Client: What is the target, and how does the starting design sit on it?

Consultant: The target is large ribosomal subunit protein uL16c from Oltmannsiellopsis viridis, and the binder is an antibody Fv. All structures and binding effects here are computed, not measured, and may be mistaken.

Target: MLSPKRTKYRRYHRGRMKGKAMRGNKLTYGDFALQSLEPGWLTSRQIEAGRRVLTRYVRRTGKLWIRIFPDKPITMRPADTRMGKGKGAPEFWVAVVKPGTMIYEITGVTEPIARSAMRITAYKMPVKTQFVAR

Starting design: VH: QVQLKQSGPGLVAPSQSLSITCTVSGFSLNAMLFSWVRQPPGKGLEWLGVIIVGDYTYYNSALKSRLTISKDNSKSQVFLKMNSLQSEDTARYYCASSTDPDFTMEYWGQGTSVTVSA VL: DVLMTQSPLSLPVSLGDQASISCRSSQSLLDKYGNNRLEWYLQKPGQSPKLLIYKASNRFSGVPNRFSGSGSGTDFTLKISRVEAEDLGVYYCFQALQAPATFGGGTKLEIK

Here is the predicted structure of the unmutated complex.
């Protein structure tokens, strides 16, 4: 899982490089987006959960862009483990978002469908978000 | 504006419990970490514990049997509870947080002075 | 527990002097991603601590460039190129790589 997901996220992350998508608070790739309204950390599991929701809505007719990449690990080794060997800290890779950061973009669906999909996706996010349309 | 405001008792009887609340404004509790630190009078900083993403908690080894860190996301509050206080627990208690995992304590509360009377 | 040893405990300076503060950890602070997970904090009299340096050498936002951190593994240094009055206070090194997180004992920067 780690390797395929990281490869997949790296490709999507390229579309959200700082000098392009990641700096903008505007749509770059699709017709609709989910935008963060507050700062926070989105785990790779949360990002994947949102991806699965949106894929169901756009799979046949549209396209999805993930504008963020979970490139920062959160690791603190527990006091009671003898370790580092075979059992690491919990796997919390996170993307750091700020107010205005686009998390997802989609195209190839109608606005009512996009709004419904993004509402369900927003429920998976640990930060407040809003729907954005072109 | 991000702010951490602390509340809690200033004077505690020996063997009693301490409860300090850290109220957060300007960002979401769900996506951050929160640390507690204390400073006895005239002494250095002592880390007490942290609550991180997924509500995992880590505590100071010497104090872990007496400490509980928790939060209430709906109230934007983080709590420190410490049982069985003694005079050695007299200190200024701080909450601190971070919006980025590259560093631990970006924002600090004003501190709560706690005196345990003999 | 990781023991963090700072020196000197007190560092008297004149304004405009260079200051150098040392921190040694009892275990390596190098994480598996190649980062030295050491932080420096300043506590001015009567104030809460403030973050200065993270990952051994990165200045936190708003920290003047006269502050610089260096070191790796177990040996770390904070330097102030020209001390100003607002730099006076107690400096702490800190690690959170290994629970429990620990502070150094502090170094008081004060006027001669």

Numbering is sequential along each chain, and residues without a chain label are the target's. Heavy-chain L33, V53 and P101 rest against W41, while heavy-chain D100 and D102 form salt bridges with K72. Light-chain Y33 lies against P73 and W93, and light-chain CDR3 hydrogen-bonds to the backbone of R77 and P78.

Client: The first trial is heavy-chain Y58->N / light-chain L97->I. The tyrosine rests on M76, and the leucine lies against R77, with a hydrogen bond between their backbones. Any predicted binding penalty?

Consultant: None, and no bonus either, so the starting design stays. Both new residues only graze the target, and the pose shifts. New contacts, including heavy-chain V50 with M76, may offset the lost backbone bonds.

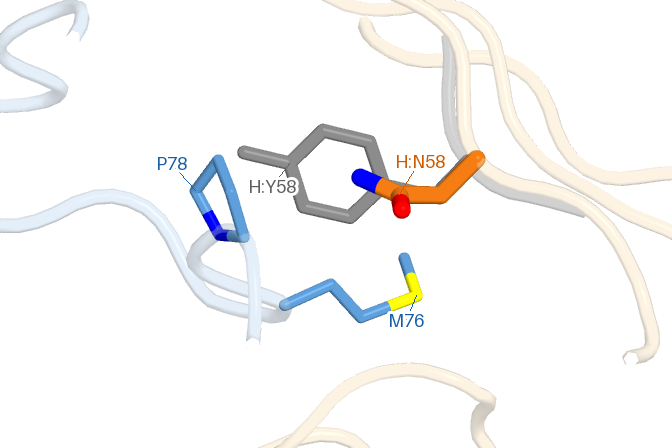
Heavy-chain Y58->N near M76 and P78, with the old binder overlaid on the new pose, the old side chain gray, the new one orange and target residues blue. Here and below, any dashes link polar atoms that lie close in one sampled model; the text follows the consensus of the predictions, so the two can differ.

Client: Heavy-chain P101 touches W41, K72 and I74, and heavy-chain D102 pairs with K72. Does heavy-chain P101->V / D102->N bring stronger predicted binding?

Consultant: No, it roughly matches the start and is not kept. Valine retains W41 and I74, while asparagine finds no lasting partner. The lost salt bridge seems dispensable here, perhaps because heavy-chain D100 still pairs with K72.

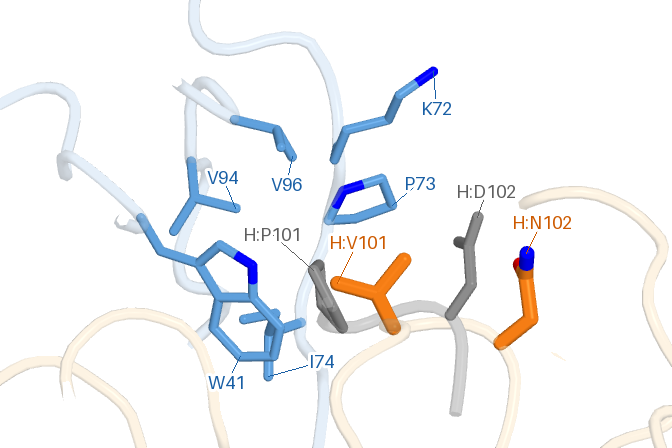
Heavy-chain P101->V / D102->N with W41, K72, I74 and V94.

Client: Does heavy-chain V50->P / light-chain P100->G reduce the modelled hold? The old residues just brush M76 and A79, respectively.

Consultant: No, it is essentially unaffected, and the pair is dropped. The new proline settles against M76, but heavy-chain Y58 moves from there to R77 and two hydrogen bonds to the target backbone disappear. That looks like an even trade.

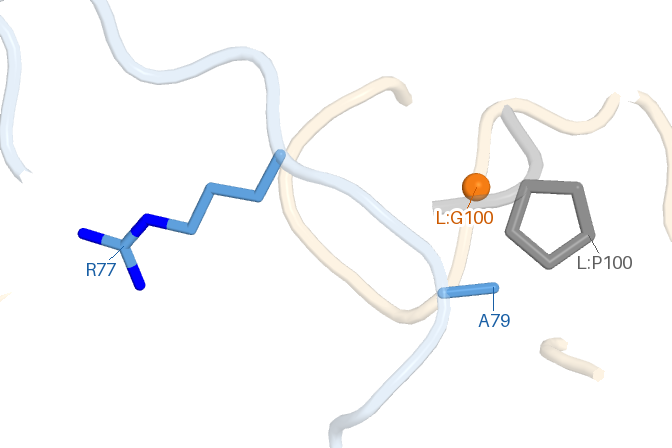
Light-chain P100->G near R77 and A79, with the old binder overlaid on the new pose.

Client: Suppose heavy-chain S98->Q / T99->L were present, replacing two residues that skim W41. Would we expect a poorer binder?

Consultant: No, about as good as before, so nothing carries forward. Glutamine lies against W41, while leucine meets P39 and hydrogen-bonds to W41 through its backbone. Losing light-chain contacts with P78 may cancel the gain.

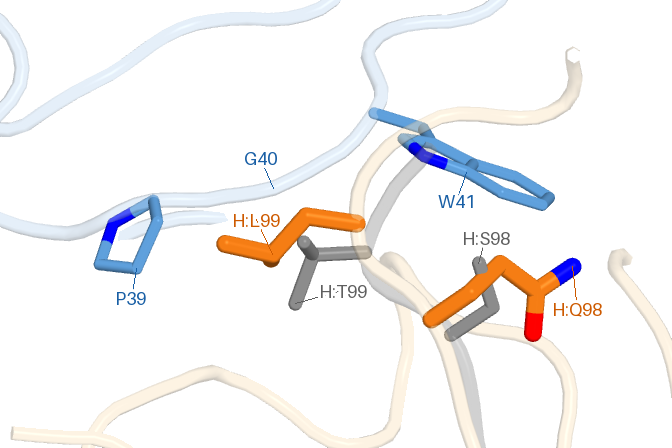
Heavy-chain S98->Q / T99->L beside P39, G40 and W41.

Client: Is heavy-chain N30->W / light-chain A99->F worth pursuing? The asparagine grazes P126, and the alanine nestles against M76 and P78, its backbone bonded to R77.

Consultant: No, it is predicted to bind worse, with no reliable placement on the target. Phenylalanine may crowd the snug site of alanine, but the tryptophan could also be responsible.

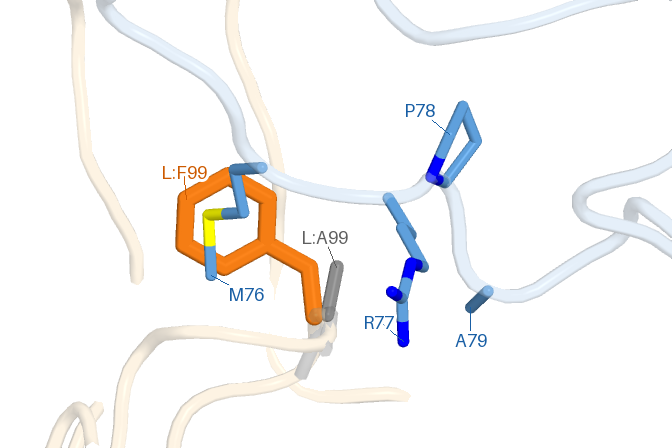
Light-chain A99->F overlaid on the earlier pose, with M76, R77, P78 and A79.

Client: Any predicted penalty from heavy-chain T104->S / light-chain Q98->E? The threonine has no stable contact, and the glutamine hydrogen-bonds to the backbone of P78.

Consultant: None; it's a bonus, and this becomes the best design so far. Serine likewise lacks a partner, glutamate rests against A79, and heavy-chain Y56 gains P90. A negative charge plausibly suits this arginine-bearing loop, though neither change is tested alone.

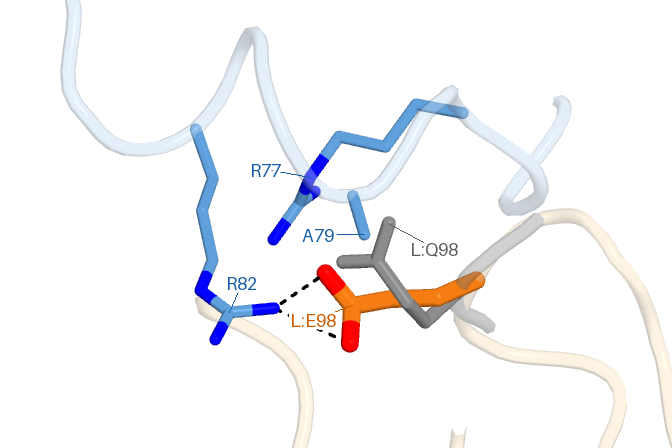
Light-chain Q98->E near R77, A79 and R82, with the old binder overlaid on the new pose.

Client: In that design, light-chain F60 has no steady partner and light-chain L97 lightly touches T75, M76 and R77. Does light-chain F60->N / L97->A strengthen predicted binding?

Consultant: No, it weakens, and the pair is discarded. No dependable pose emerges, and such light original contacts don't explain why. Either large hydrophobic residue might support its own loop.

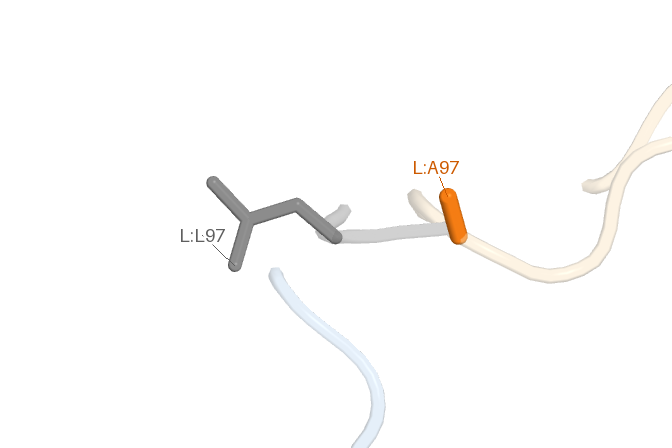
Light-chain L97->A, with no target residue close enough to draw.

Client: Light-chain R37 leans on T75. Does light-chain R37->M loosen the computed hold?

Consultant: No, it stays about level, and the change is not adopted. Methionine leans on T75 too, suggesting that a long side chain serves here without the charge.

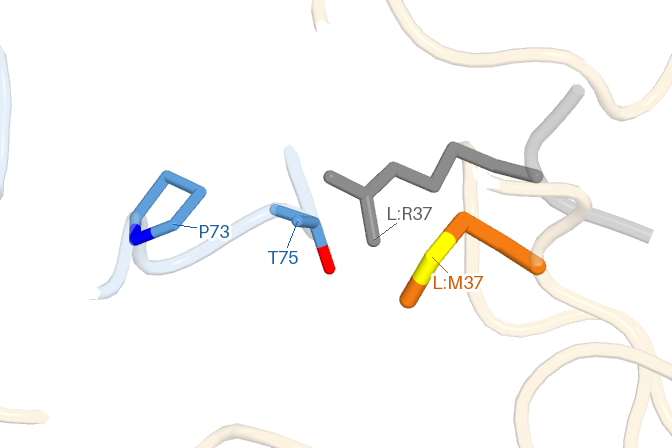
Light-chain R37->M beside P73 and T75.

Client: Suppose we had heavy-chain Y58->A / light-chain Y33->F. The first tyrosine now rests on P78; the second lies against P73 and W93 and hydrogen-bonds to E91 and W93. Would predicted binding suffer?

Consultant: No, it is much as before, so the best design so far stands. Alanine loses contact, while phenylalanine keeps the ring contacts without the hydrogen bonds. The pose shifts, and new contacts from light-chain F94 and A96 to M76 may compensate.

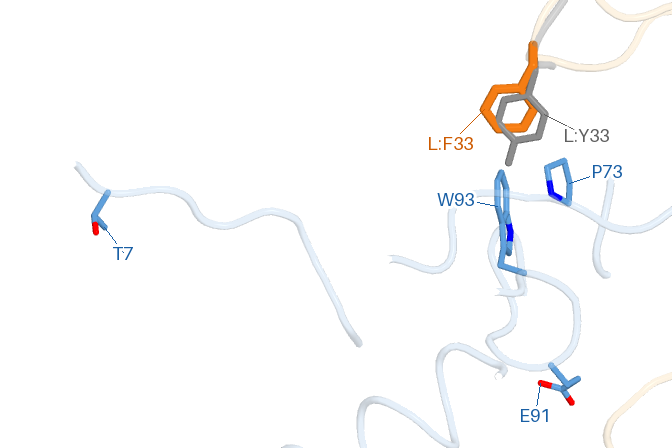
Light-chain Y33->F with T7, P73, E91 and W93.

Client: Is heavy-chain A31->M / light-chain R37->A worth pursuing? The alanine fits against M17, P39 and G40, and the arginine against T75.

Consultant: No, predicted binding is worse, and the pose becomes uncertain. Methionine may be too large for that spot, or alanine too short to reach T75.

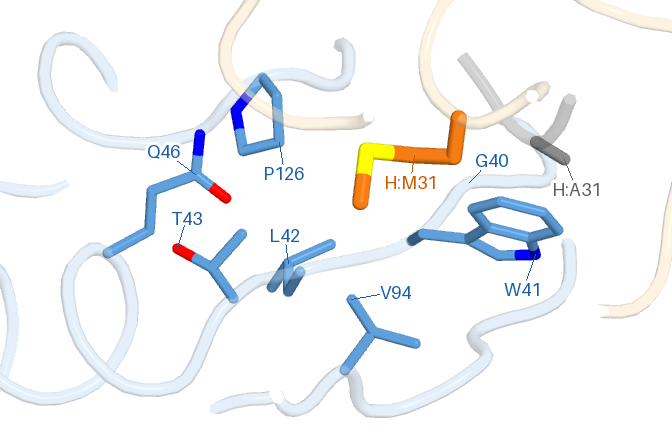
Heavy-chain A31->M overlaid on the earlier pose, near G40, W41, T43 and P126.

Client: Any predicted penalty from heavy-chain Y58->H / P101->F? The tyrosine touches P78, and the proline W41, K72 and I74.

Consultant: Yes, a penalty, so it is set aside. Histidine keeps P78 and adds A89, and phenylalanine adds V94, but light-chain Y33 loses its packing with W93. The bulky ring may disturb the fit, though histidine could contribute.

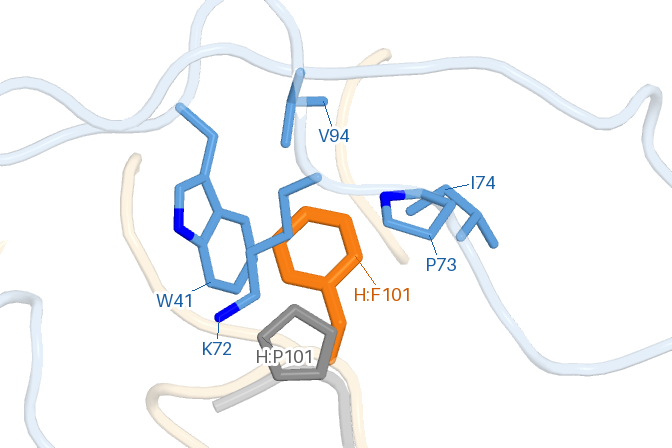
Heavy-chain P101->F among W41, K72, P73, I74 and V94.

Client: Does heavy-chain P101->L alone, replacing that same proline against W41, K72 and I74, bring stronger predicted binding?

Consultant: Yes, and it becomes the best design so far. Leucine keeps those neighbors and reaches V94. Heavy-chain D100 gains a hydrogen bond to the G15 backbone, heavy-chain D102 a salt bridge with R14, and heavy-chain F103 contact with I74. Leucine probably fills this largely hydrophobic pocket while letting the loop settle.

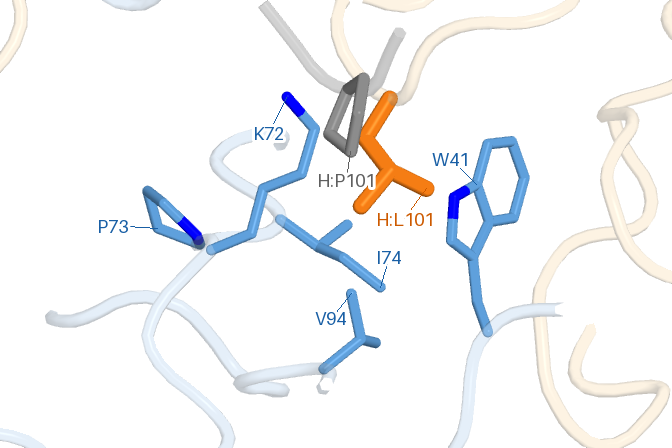
Heavy-chain P101->L among W41, K72, P73, I74 and V94.

Client: With that leucine against W41, K72, I74 and V94, does heavy-chain L101->Y reduce the modelled hold?

Consultant: Yes, it is reduced, so leucine stays. Tyrosine keeps K72 and I74 but trades W41 and V94 for Y12 and P73. It seems too large or polar for the pocket.

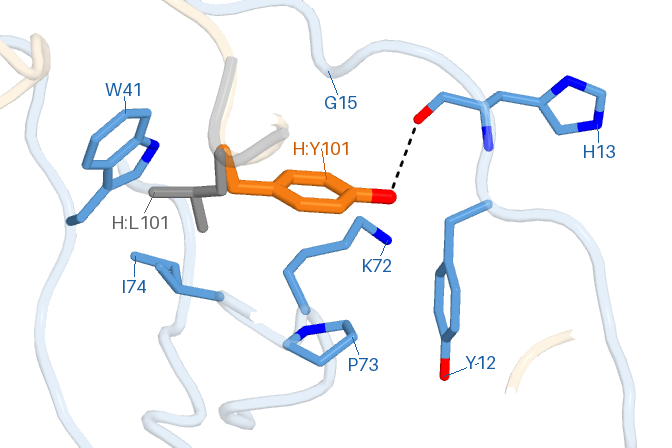
Heavy-chain L101->Y with Y12, W41, K72, P73 and I74.

Client: Suppose heavy-chain M32->Q / light-chain R37->M were present. The methionine grazes W41, and the arginine now hydrogen-bonds to T75. Would we expect a poorer binder?

Consultant: No, a better one, and both carry forward. The new residues only brush those same partners, so contacts don't explain it. Light-chain R37->M alone is neutral in the earlier design, which hints at the glutamine or the changed context.

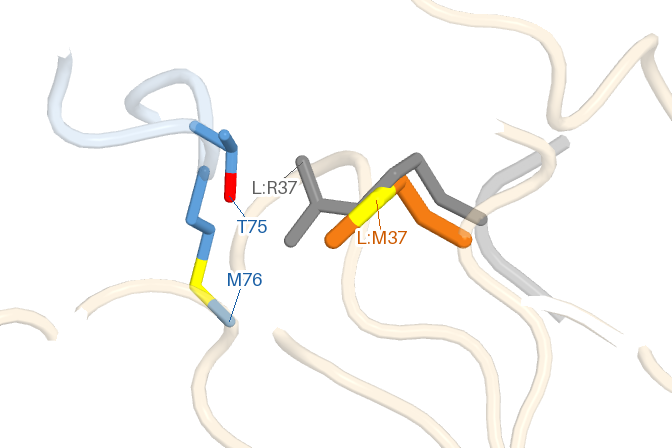
Light-chain R37->M near T75 and M76.

Client: Is heavy-chain G54->A / light-chain F60->L worth pursuing? Neither old residue has a lasting target contact.

Consultant: Yes, it is predicted to bind better, and both are kept. Alanine grazes Q46, leucine grazes R14, and heavy-chain Y56 rests on P90 again. Alanine might steady its loop, but the credit cannot be divided.

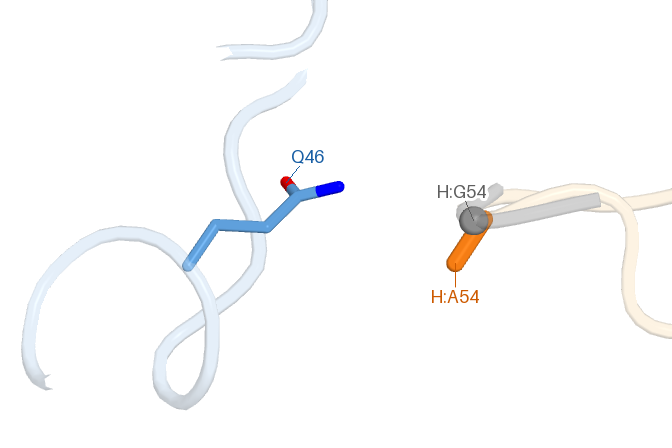
Heavy-chain G54->A near Q46.

Client: Which design is best overall?

Consultant: That last one, carrying heavy-chain M32->Q / G54->A / P101->L / T104->S and light-chain R37->M / F60->L / Q98->E. It is predicted to bind far better than the start, with moderate confidence in the interface.

Final design: VH: QVQLKQSGPGLVAPSQSLSITCTVSGFSLNAQLFSWVRQPPGKGLEWLGVIIVADYTYYNSALKSRLTISKDNSKSQVFLKMNSLQSEDTARYYCASSTDLDFSMEYWGQGTSVTVSA VL: DVLMTQSPLSLPVSLGDQASISCRSSQSLLDKYGNNMLEWYLQKPGQSPKLLIYKASNRLSGVPNRFSGSGSGTDFTLKISRVEAEDLGVYYCFQALEAPATFGGGTKLEIK

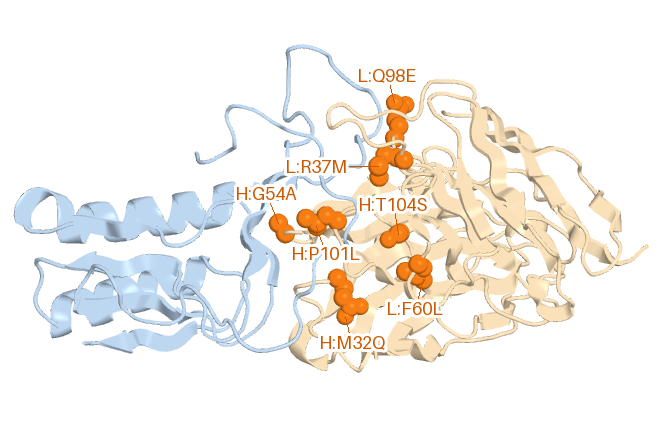
The final complex, with the target pale blue, the binder pale orange and side chains that differ from the start as orange spheres.

Client: So what does this target want from a binder?

Consultant: The predictions favor hydrophobic side chains over W41, I74, F92 and V94, supplied by heavy-chain L33, V53 and L101. Leucine at heavy-chain 101 is the clearest single gain. They also favor acidic partners for the target's basic residues: heavy-chain D100 for K72, heavy-chain D102 and E106 for R14, and light-chain E98 for R77. An aromatic ring at light-chain 33 covers P73 and W93, and light-chain L97 and A99 pair their backbones with R77. Heavy-chain 58 appears more forgiving.

They disfavor aromatic rings at heavy-chain 101. On the weaker evidence of paired changes, they also warn against bulk at heavy-chain 30 and 31 or light-chain 99, against alanine at light-chain 37 or 97, and against asparagine at light-chain 60.